Student: Which part of the target does this 88-residue minibinder cover? The target is a GIY-YIG nuclease family protein from the Terrabacteria group.
Target sequence: MDQDLHGLEATNKVDWVALAHGGGYLKVGIAQTLEWDGSDRTLGLLQAKWSTCLAFAAGGELRKLYPDHAALPWKIVLSCQSEPDERTKEFVRRAAETTRQEGGDFIIERQWEAG
Starting binder sequence: NKLKKEEEIEVEVKLFKGGKEKIKKLRLKVREKTKNWLELEFFPDEEFLKEDFDYYEFSFVFDGKKVSVVLPRNKEDFEDGKILTQVN

Modelled complex:
Amino acid sequence: MDQDLHGLEATNKVDWVALAHGGGYLKVGIAQTLEWDGSDRTLGLLQAKWSTCLAFAAGGELRKLYPDHAALPWKIVLSCQSEPDERTKEFVRRAAETTRQEGGDFIIERQWEAG
Amino acid sequence: NKLKKEEEIEVEVKLFKGGKEKIKKLRLKVREKTKNWLELEFFPDEEFLKEDFDYYEFSFVFDGKKVSVVLPRNKEDFEDGKILTQVN
């Protein structure tokens, strides 16, 4: 059985964190390297992963990693290799509203490409 | 107890593009940021930078623990940017 190493399958882990180029915000990354199938399982993994990232960003741990940039806004970034299905887009839209209530944002980065 | 928890290493990196995989070597510096977080700094050569890929993956051992990393390609990774990754 083929198994991906990271991303949505690792729901209790933050994949990566970086200062955005130009220094305007902190990125908390979720890597989705697989096709979106719109299944309840995939959405459940996304919800759990997002919840982990939100707790990390809003709960103060992110500021401890970046004390010199503690005042910067933060964004949870879903890096997608393929365009999400409509169920996933709906989830992200609703989760983004919650994330903004916590002082951040939740956005999709479009890694998918022609080819 | 070490005075500095920092290590320079070279790893085999899997580069992914459209379902295709290529293996290249990448030099990086690993520094302990906290007990659960490592800071990575990359030192790619020109051959690495010319590769066409969307994601990259590698693993290494730091302080006796295996660490596996998957990242989207981002030019900040290969300039003066630094990536933090969680040890689990």

Tutor: It covers a mostly greasy patch with polar edges. On the target, strand residues W16, V17 and A18 lie at the center, helix residues F56 and L65 add more grease, and K13, V14, S79, Q81 and Q111 offer polar groups or exposed backbone. Both the structures and the binding effects we discuss are computed predictions; nothing here was measured. Each round is judged against the current lead, and a substitution is carried forward only if it is predicted to improve on it.

Student: First, W to F at position 37, in the binder's strand 3. W37 sits against target V14, V17, F56 and L65. Would this make the binder better?

Tutor: Probably not; the prediction looks worse, so W37 stays. F37 gets no reliable placement on the target. Phenylalanine is still aromatic but smaller, so it probably fills this greasy pocket less well.

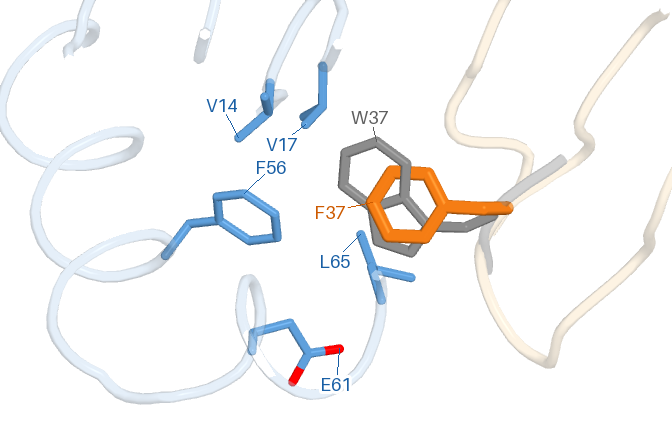
Binder W37F, shown with target V14, V17, F56, E61 and L65; old side chain gray, new one orange, target residues blue. These views use one predicted model apiece and draw its polar contacts as dashes; the text goes by what most predictions agree on, which may be fewer bonds.

Student: Next, Q to L at position 86, in strand 6. The side chain of Q86 hydrogen-bonds to the backbone of target V14. Helps, hurts, or neutral?

Tutor: Hurts, by prediction, and Q86 is kept. The model finds no dependable pose for L86. Leucine has no polar group to replace that hydrogen bond, which is the likely reason.

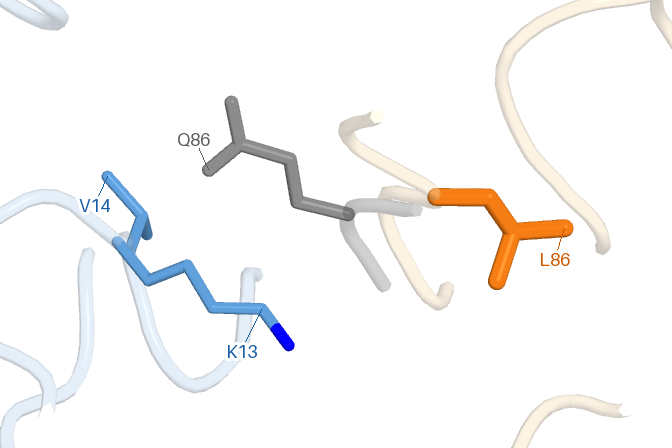
Binder Q86L beside target K13 and V14.

Student: The next round has four substitutions: K to M at 33, Y to T at 55, V to Q at 70 and E to S at 79. K33 rests on target L65. Y55 touches T33, Q81 and Q111 and hydrogen-bonds to the backbone of S79. V70 meets H6, and E79 only grazes H21. Is this variant a poorer binder than the current lead?

Tutor: Yes, a poorer binder is predicted, and none of the four is carried forward. The new side chains have no trustworthy contacts. Threonine lacks tyrosine's aromatic ring, which may matter, but the round can't separate the four effects.

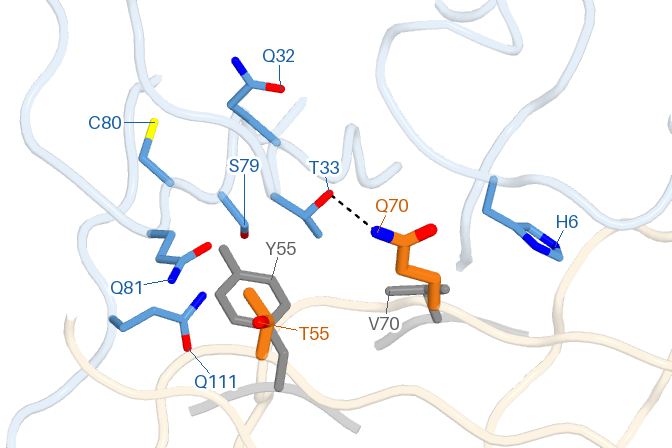
Binder Y55T and V70Q, with target H6, Q32, T33, S79, C80, Q81 and Q111.

Student: Another four: D to Q at 54, Y to F at 55, V to G at 70 and Q to I at 86. D54 lightly brushes target Q111; the other three have the contacts we've covered. Does this variant bind more tightly than the current lead?

Tutor: No; weaker binding is predicted, and the lead is unchanged. Again the interface isn't modelled with confidence. I86 can't make Q86's side-chain hydrogen bond, a possible cause, but this round alone doesn't say whether F55 helps or harms.

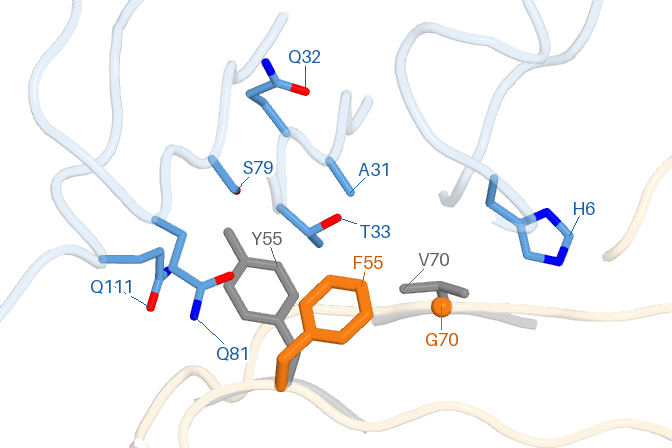
Binder Y55F and V70G, with target H6, A31, Q32, T33, S79, Q81 and Q111.

Student: Now P to E at position 72, in strand 5, where P72 touches target W16 and S79. Would that make the binder better?

Tutor: Probably not; it is predicted to be worse, and P72 remains. E72 has no settled contacts in the model. A charged side chain is probably a poor exchange for a compact, greasy one next to a tryptophan.

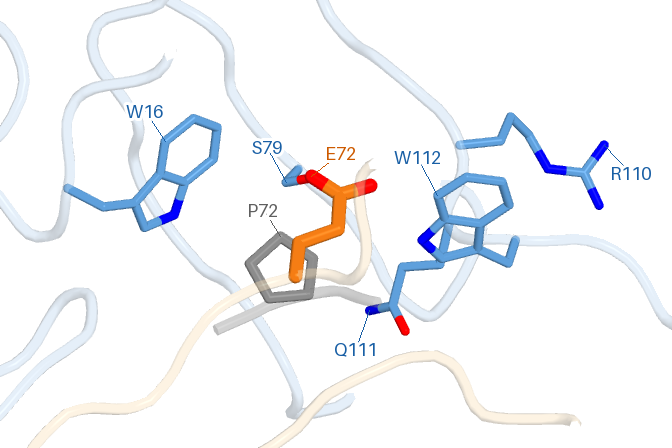
Binder P72E near target W16, S79, R110, Q111 and W112.

Student: I to V at position 83, in strand 6: I83 makes only light contact with target W16, V17 and A18. Helps, hurts, or neutral?

Tutor: Neutral, by prediction, so I83 stays in the lead. V83 keeps the same light contacts, as might be expected from a slightly smaller greasy residue. Elsewhere, Y55 loses its hydrogen bond to S79 and its contact with Q111 in the model, with no visible cost; the contacts don't explain why.

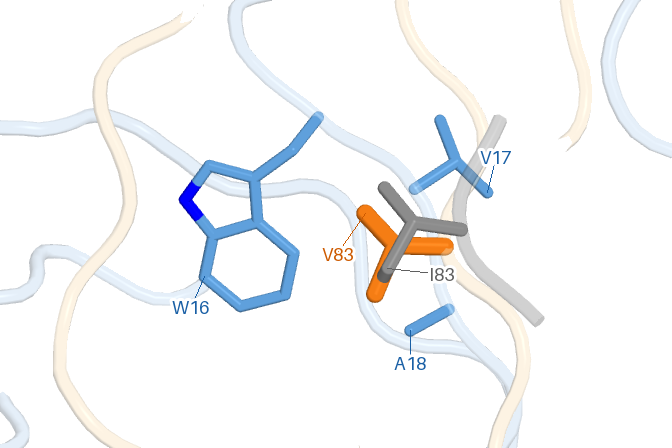
Binder I83V at target W16, V17 and A18.

Student: Then T to V at 34, S to A at 68, V to N at 69 and E to L at 76. T34 grazes target L65, and S68 uses its backbone to hydrogen-bond with K13. V69 has no steady contact. E76 touches A20 and H21, and its side chain hydrogen-bonds to H21's backbone. Is this a poorer binder than the current lead?

Tutor: Yes, poorer, according to the prediction, and all four are dropped. No firm new contacts emerge. L76 can't replace E76's side-chain hydrogen bond, which may contribute, but the blame can't be assigned.

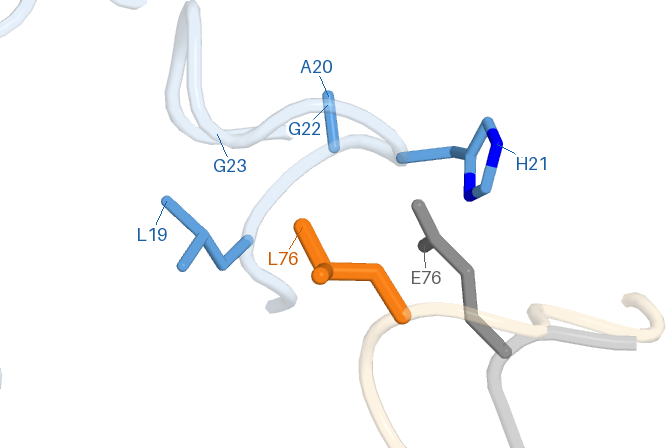
Binder E76L, with target L19, A20, H21, G22 and G23.

Student: K to Y at 33, V to Y at 70, L to R at 71 and T to R at 85 come together next. K33 sits on target L65, V70 on H6 and L71 on W16, while T85's side chain hydrogen-bonds to the backbone of D15. Does the variant bind more tightly?

Tutor: No; binding is predicted to be weaker, and the lead stands. The model can't place the new residues reliably. Three of the four are much bulkier than what they replace, so crowding is possible, though unproven.

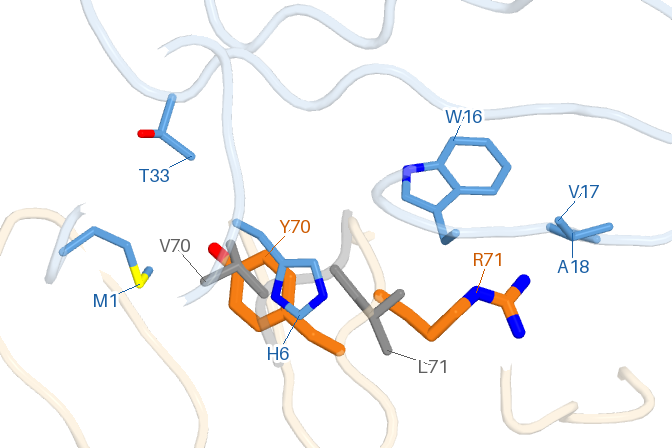
Binder V70Y and L71R, with target M1, H6, W16, V17, A18 and T33.

Student: Q to I at position 86 now comes alone. Would losing the hydrogen bond to V14's backbone still leave a better binder?

Tutor: Probably not; it looks worse in the prediction, and Q86 stays. I86 has no confident contacts. Like leucine, isoleucine is greasy and can't hydrogen-bond through its side chain, so the two single substitutions agree.

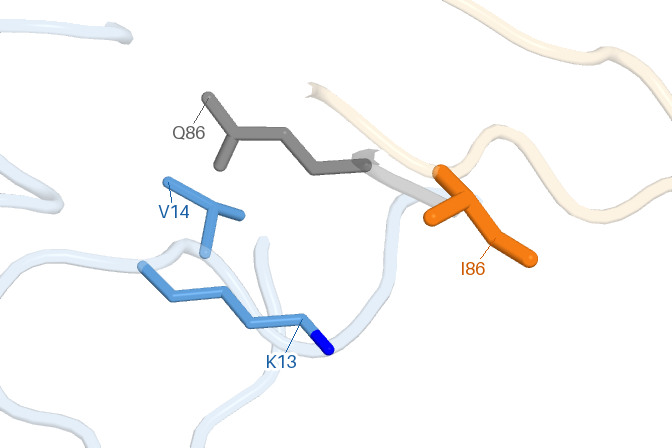
Binder Q86I beside target K13 and V14.

Student: K to E at position 33, in strand 2, where K33 lies against target L65. Helps, hurts, or neutral?

Tutor: Hurts, in the model, so K33 is kept. E33 finds no dependable position. The substitution reverses the charge, which may be unwelcome here, but a contact with greasy L65 doesn't fully explain the loss.

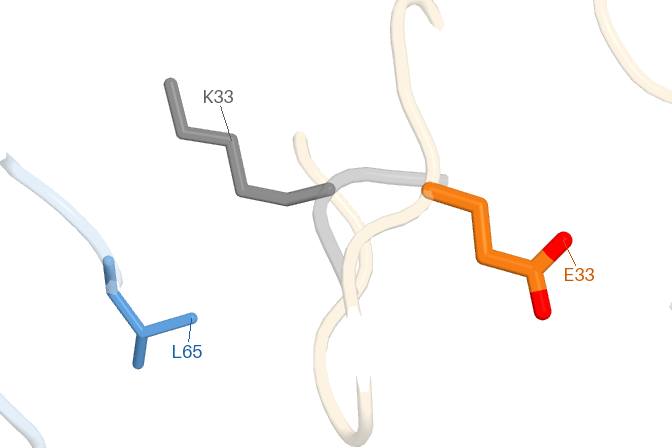
Binder K33E and target L65.

Student: E to M at 57, V to T at 69, E to M at 76 and Q to E at 86. E57 grazes target H6, V69 has no steady contact, and E76 and Q86 make the hydrogen bonds we've discussed. Is this variant a poorer binder?

Tutor: Yes, a poorer binder is predicted, and nothing carries over. The new contacts are unresolved. M76 can't supply E76's side-chain hydrogen bond and E86 brings a negative charge; either might hurt, but the round doesn't isolate them.

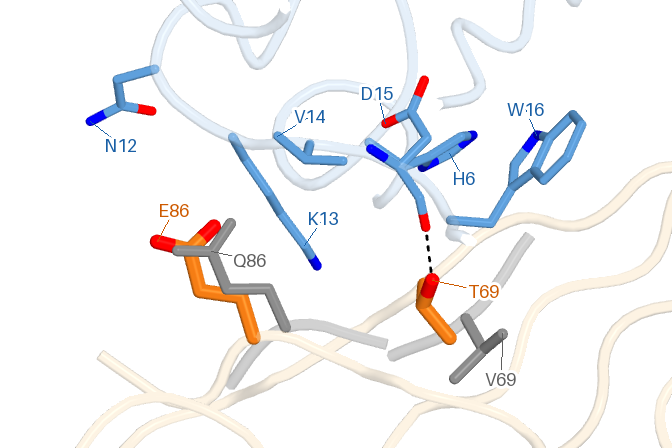
Binder Q86E and V69T, with target H6, N12, K13, V14, D15 and W16.

Student: L to H at position 84, in strand 6. L84 pairs backbone to backbone with target V17 and touches L65 and Y66. Does H84 bind more tightly?

Tutor: No, binding is essentially unchanged by prediction, and L84 stays. H84 keeps all those contacts and adds a hydrogen bond to Y66. Perhaps that polar gain offsets the lost greasiness.

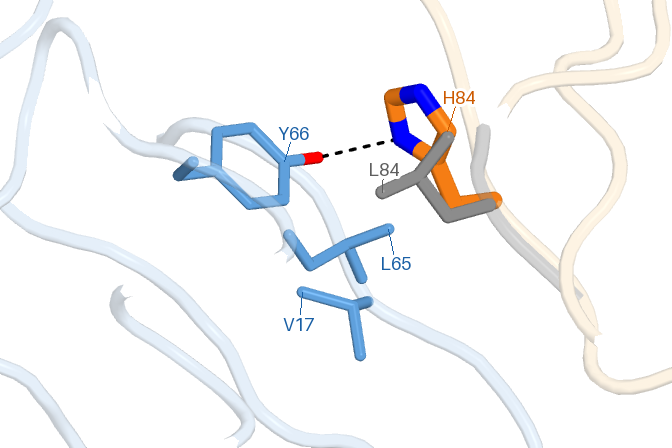
Binder L84H, with target V17, L65 and Y66.

Student: L to A at position 71, in strand 5, next to target W16. Would trimming it make the binder better?

Tutor: Probably not; it looks unchanged in the prediction, so L71 remains. A71 still touches W16, so a small greasy residue may be enough. K33's contact with L65 and Y55's links to S79 and Q111 disappear from the model, yet the ranking barely moves, which the contacts don't explain.

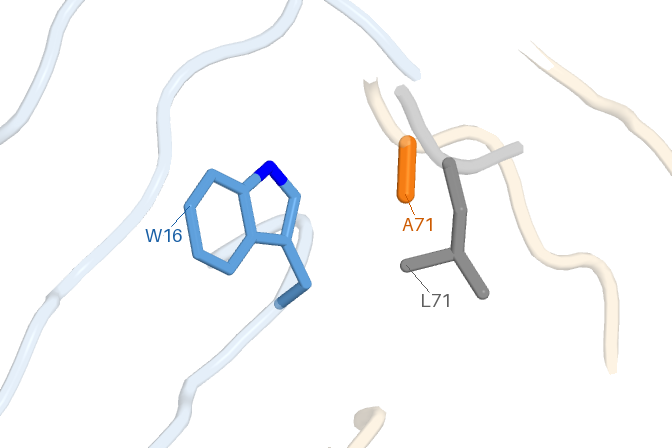
Binder L71A and target W16.

Student: Four together: Y to F at 55, V to N at 70, E to D at 76 and D to K at 77. Y55, V70 and E76 have their familiar contacts; D77 has no steady one. Helps, hurts, or neutral?

Tutor: Helps, and by a large predicted margin. All four enter the current lead. F55 now touches target A31, T33, S79, C80, Q81 and Q111. N70 meets A31 and hydrogen-bonds to T33. D76 keeps E76's contacts and adds a salt bridge with K27, while K77 reaches W16. Binder D54 also settles against Q111. The opposite charges of D76 and K27 plausibly help, but credit can't be divided among the four.

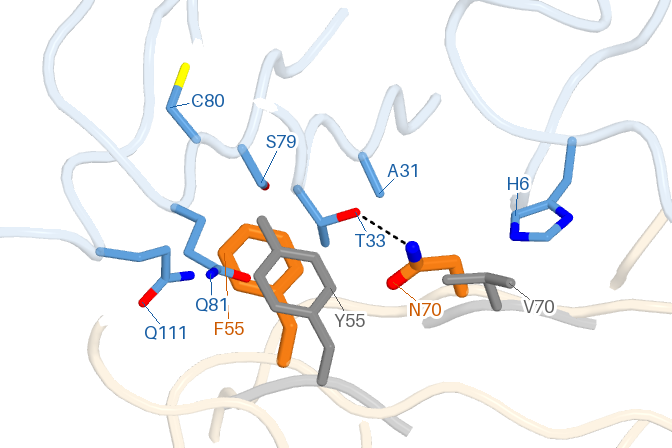
Binder Y55F and V70N, with target H6, A31, T33, S79, C80, Q81 and Q111.

Student: On that new lead, F to L at position 16, in strand 1. F16 only skims target Q81. Is the variant a poorer binder?

Tutor: No, a better one, again by a large predicted margin, so L16 joins the lead. L16 sits against target T33. Its smaller greasy side chain may fit better, though one new contact hardly accounts for so big a gain.

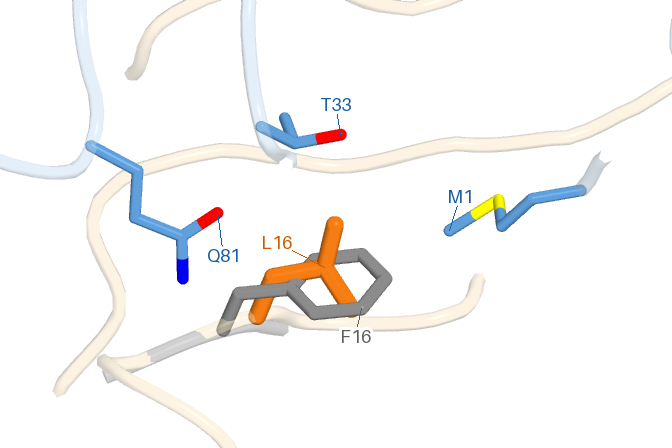
Binder F16L, with target M1, T33 and Q81.

Student: Finally, Q to W at position 86. In the current lead Q86 touches target K13 as well as hydrogen-bonding to V14's backbone. Does W86 bind more tightly?

Tutor: No; binding is predicted to be far weaker, and Q86 is retained. W86 still touches K13 but loses the hydrogen bond to V14, and K77 gains contact with H21. Tryptophan's bulk probably doesn't suit this spot.

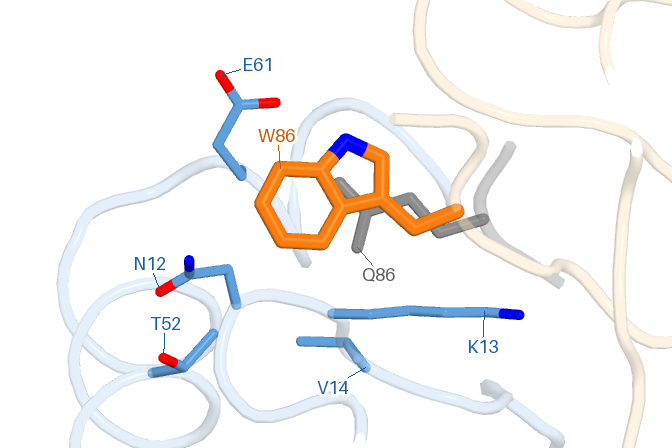
Binder Q86W, with target N12, K13, V14, T52 and E61.

Student: So which design ends up best?

Tutor: The lead carrying L16, F55, N70, D76 and K77, predicted to be far better than the start.
Final binder sequence: NKLKKEEEIEVEVKLLKGGKEKIKKLRLKVREKTKNWLELEFFPDEEFLKEDFDFYEFSFVFDGKKVSVNLPRNKDKFEDGKILTQVN

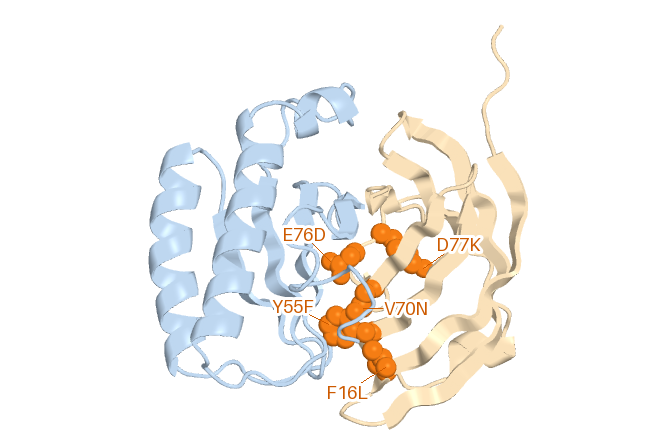
The whole final complex, target pale blue and binder pale orange, with side chains that differ from the start as orange spheres.

Student: What does this target want from a binder?

Tutor: The predictions favor a large aromatic at 37, where tryptophan covers V14, V17, F56 and L65, and a neutral, polar glutamine at 86 to reach V14's backbone. Leucine, isoleucine and tryptophan each fail there alone, and glutamate fails in a group. Keep compact, greasy proline at 72 beside W16, and avoid acid there or at 33.

Leucine is favored at 16. Phenylalanine at 55, asparagine at 70, aspartate at 76 and lysine at 77 are favored as a set; their separate worth is unknown, and F55 also appeared in a losing group. Positions 71, 83 and 84 look forgiving: alanine, valine and histidine, respectively, change little. Elsewhere, be wary of removing side chains that hydrogen-bond to the target's backbone, such as T85's to D15, though that one was tested only in company.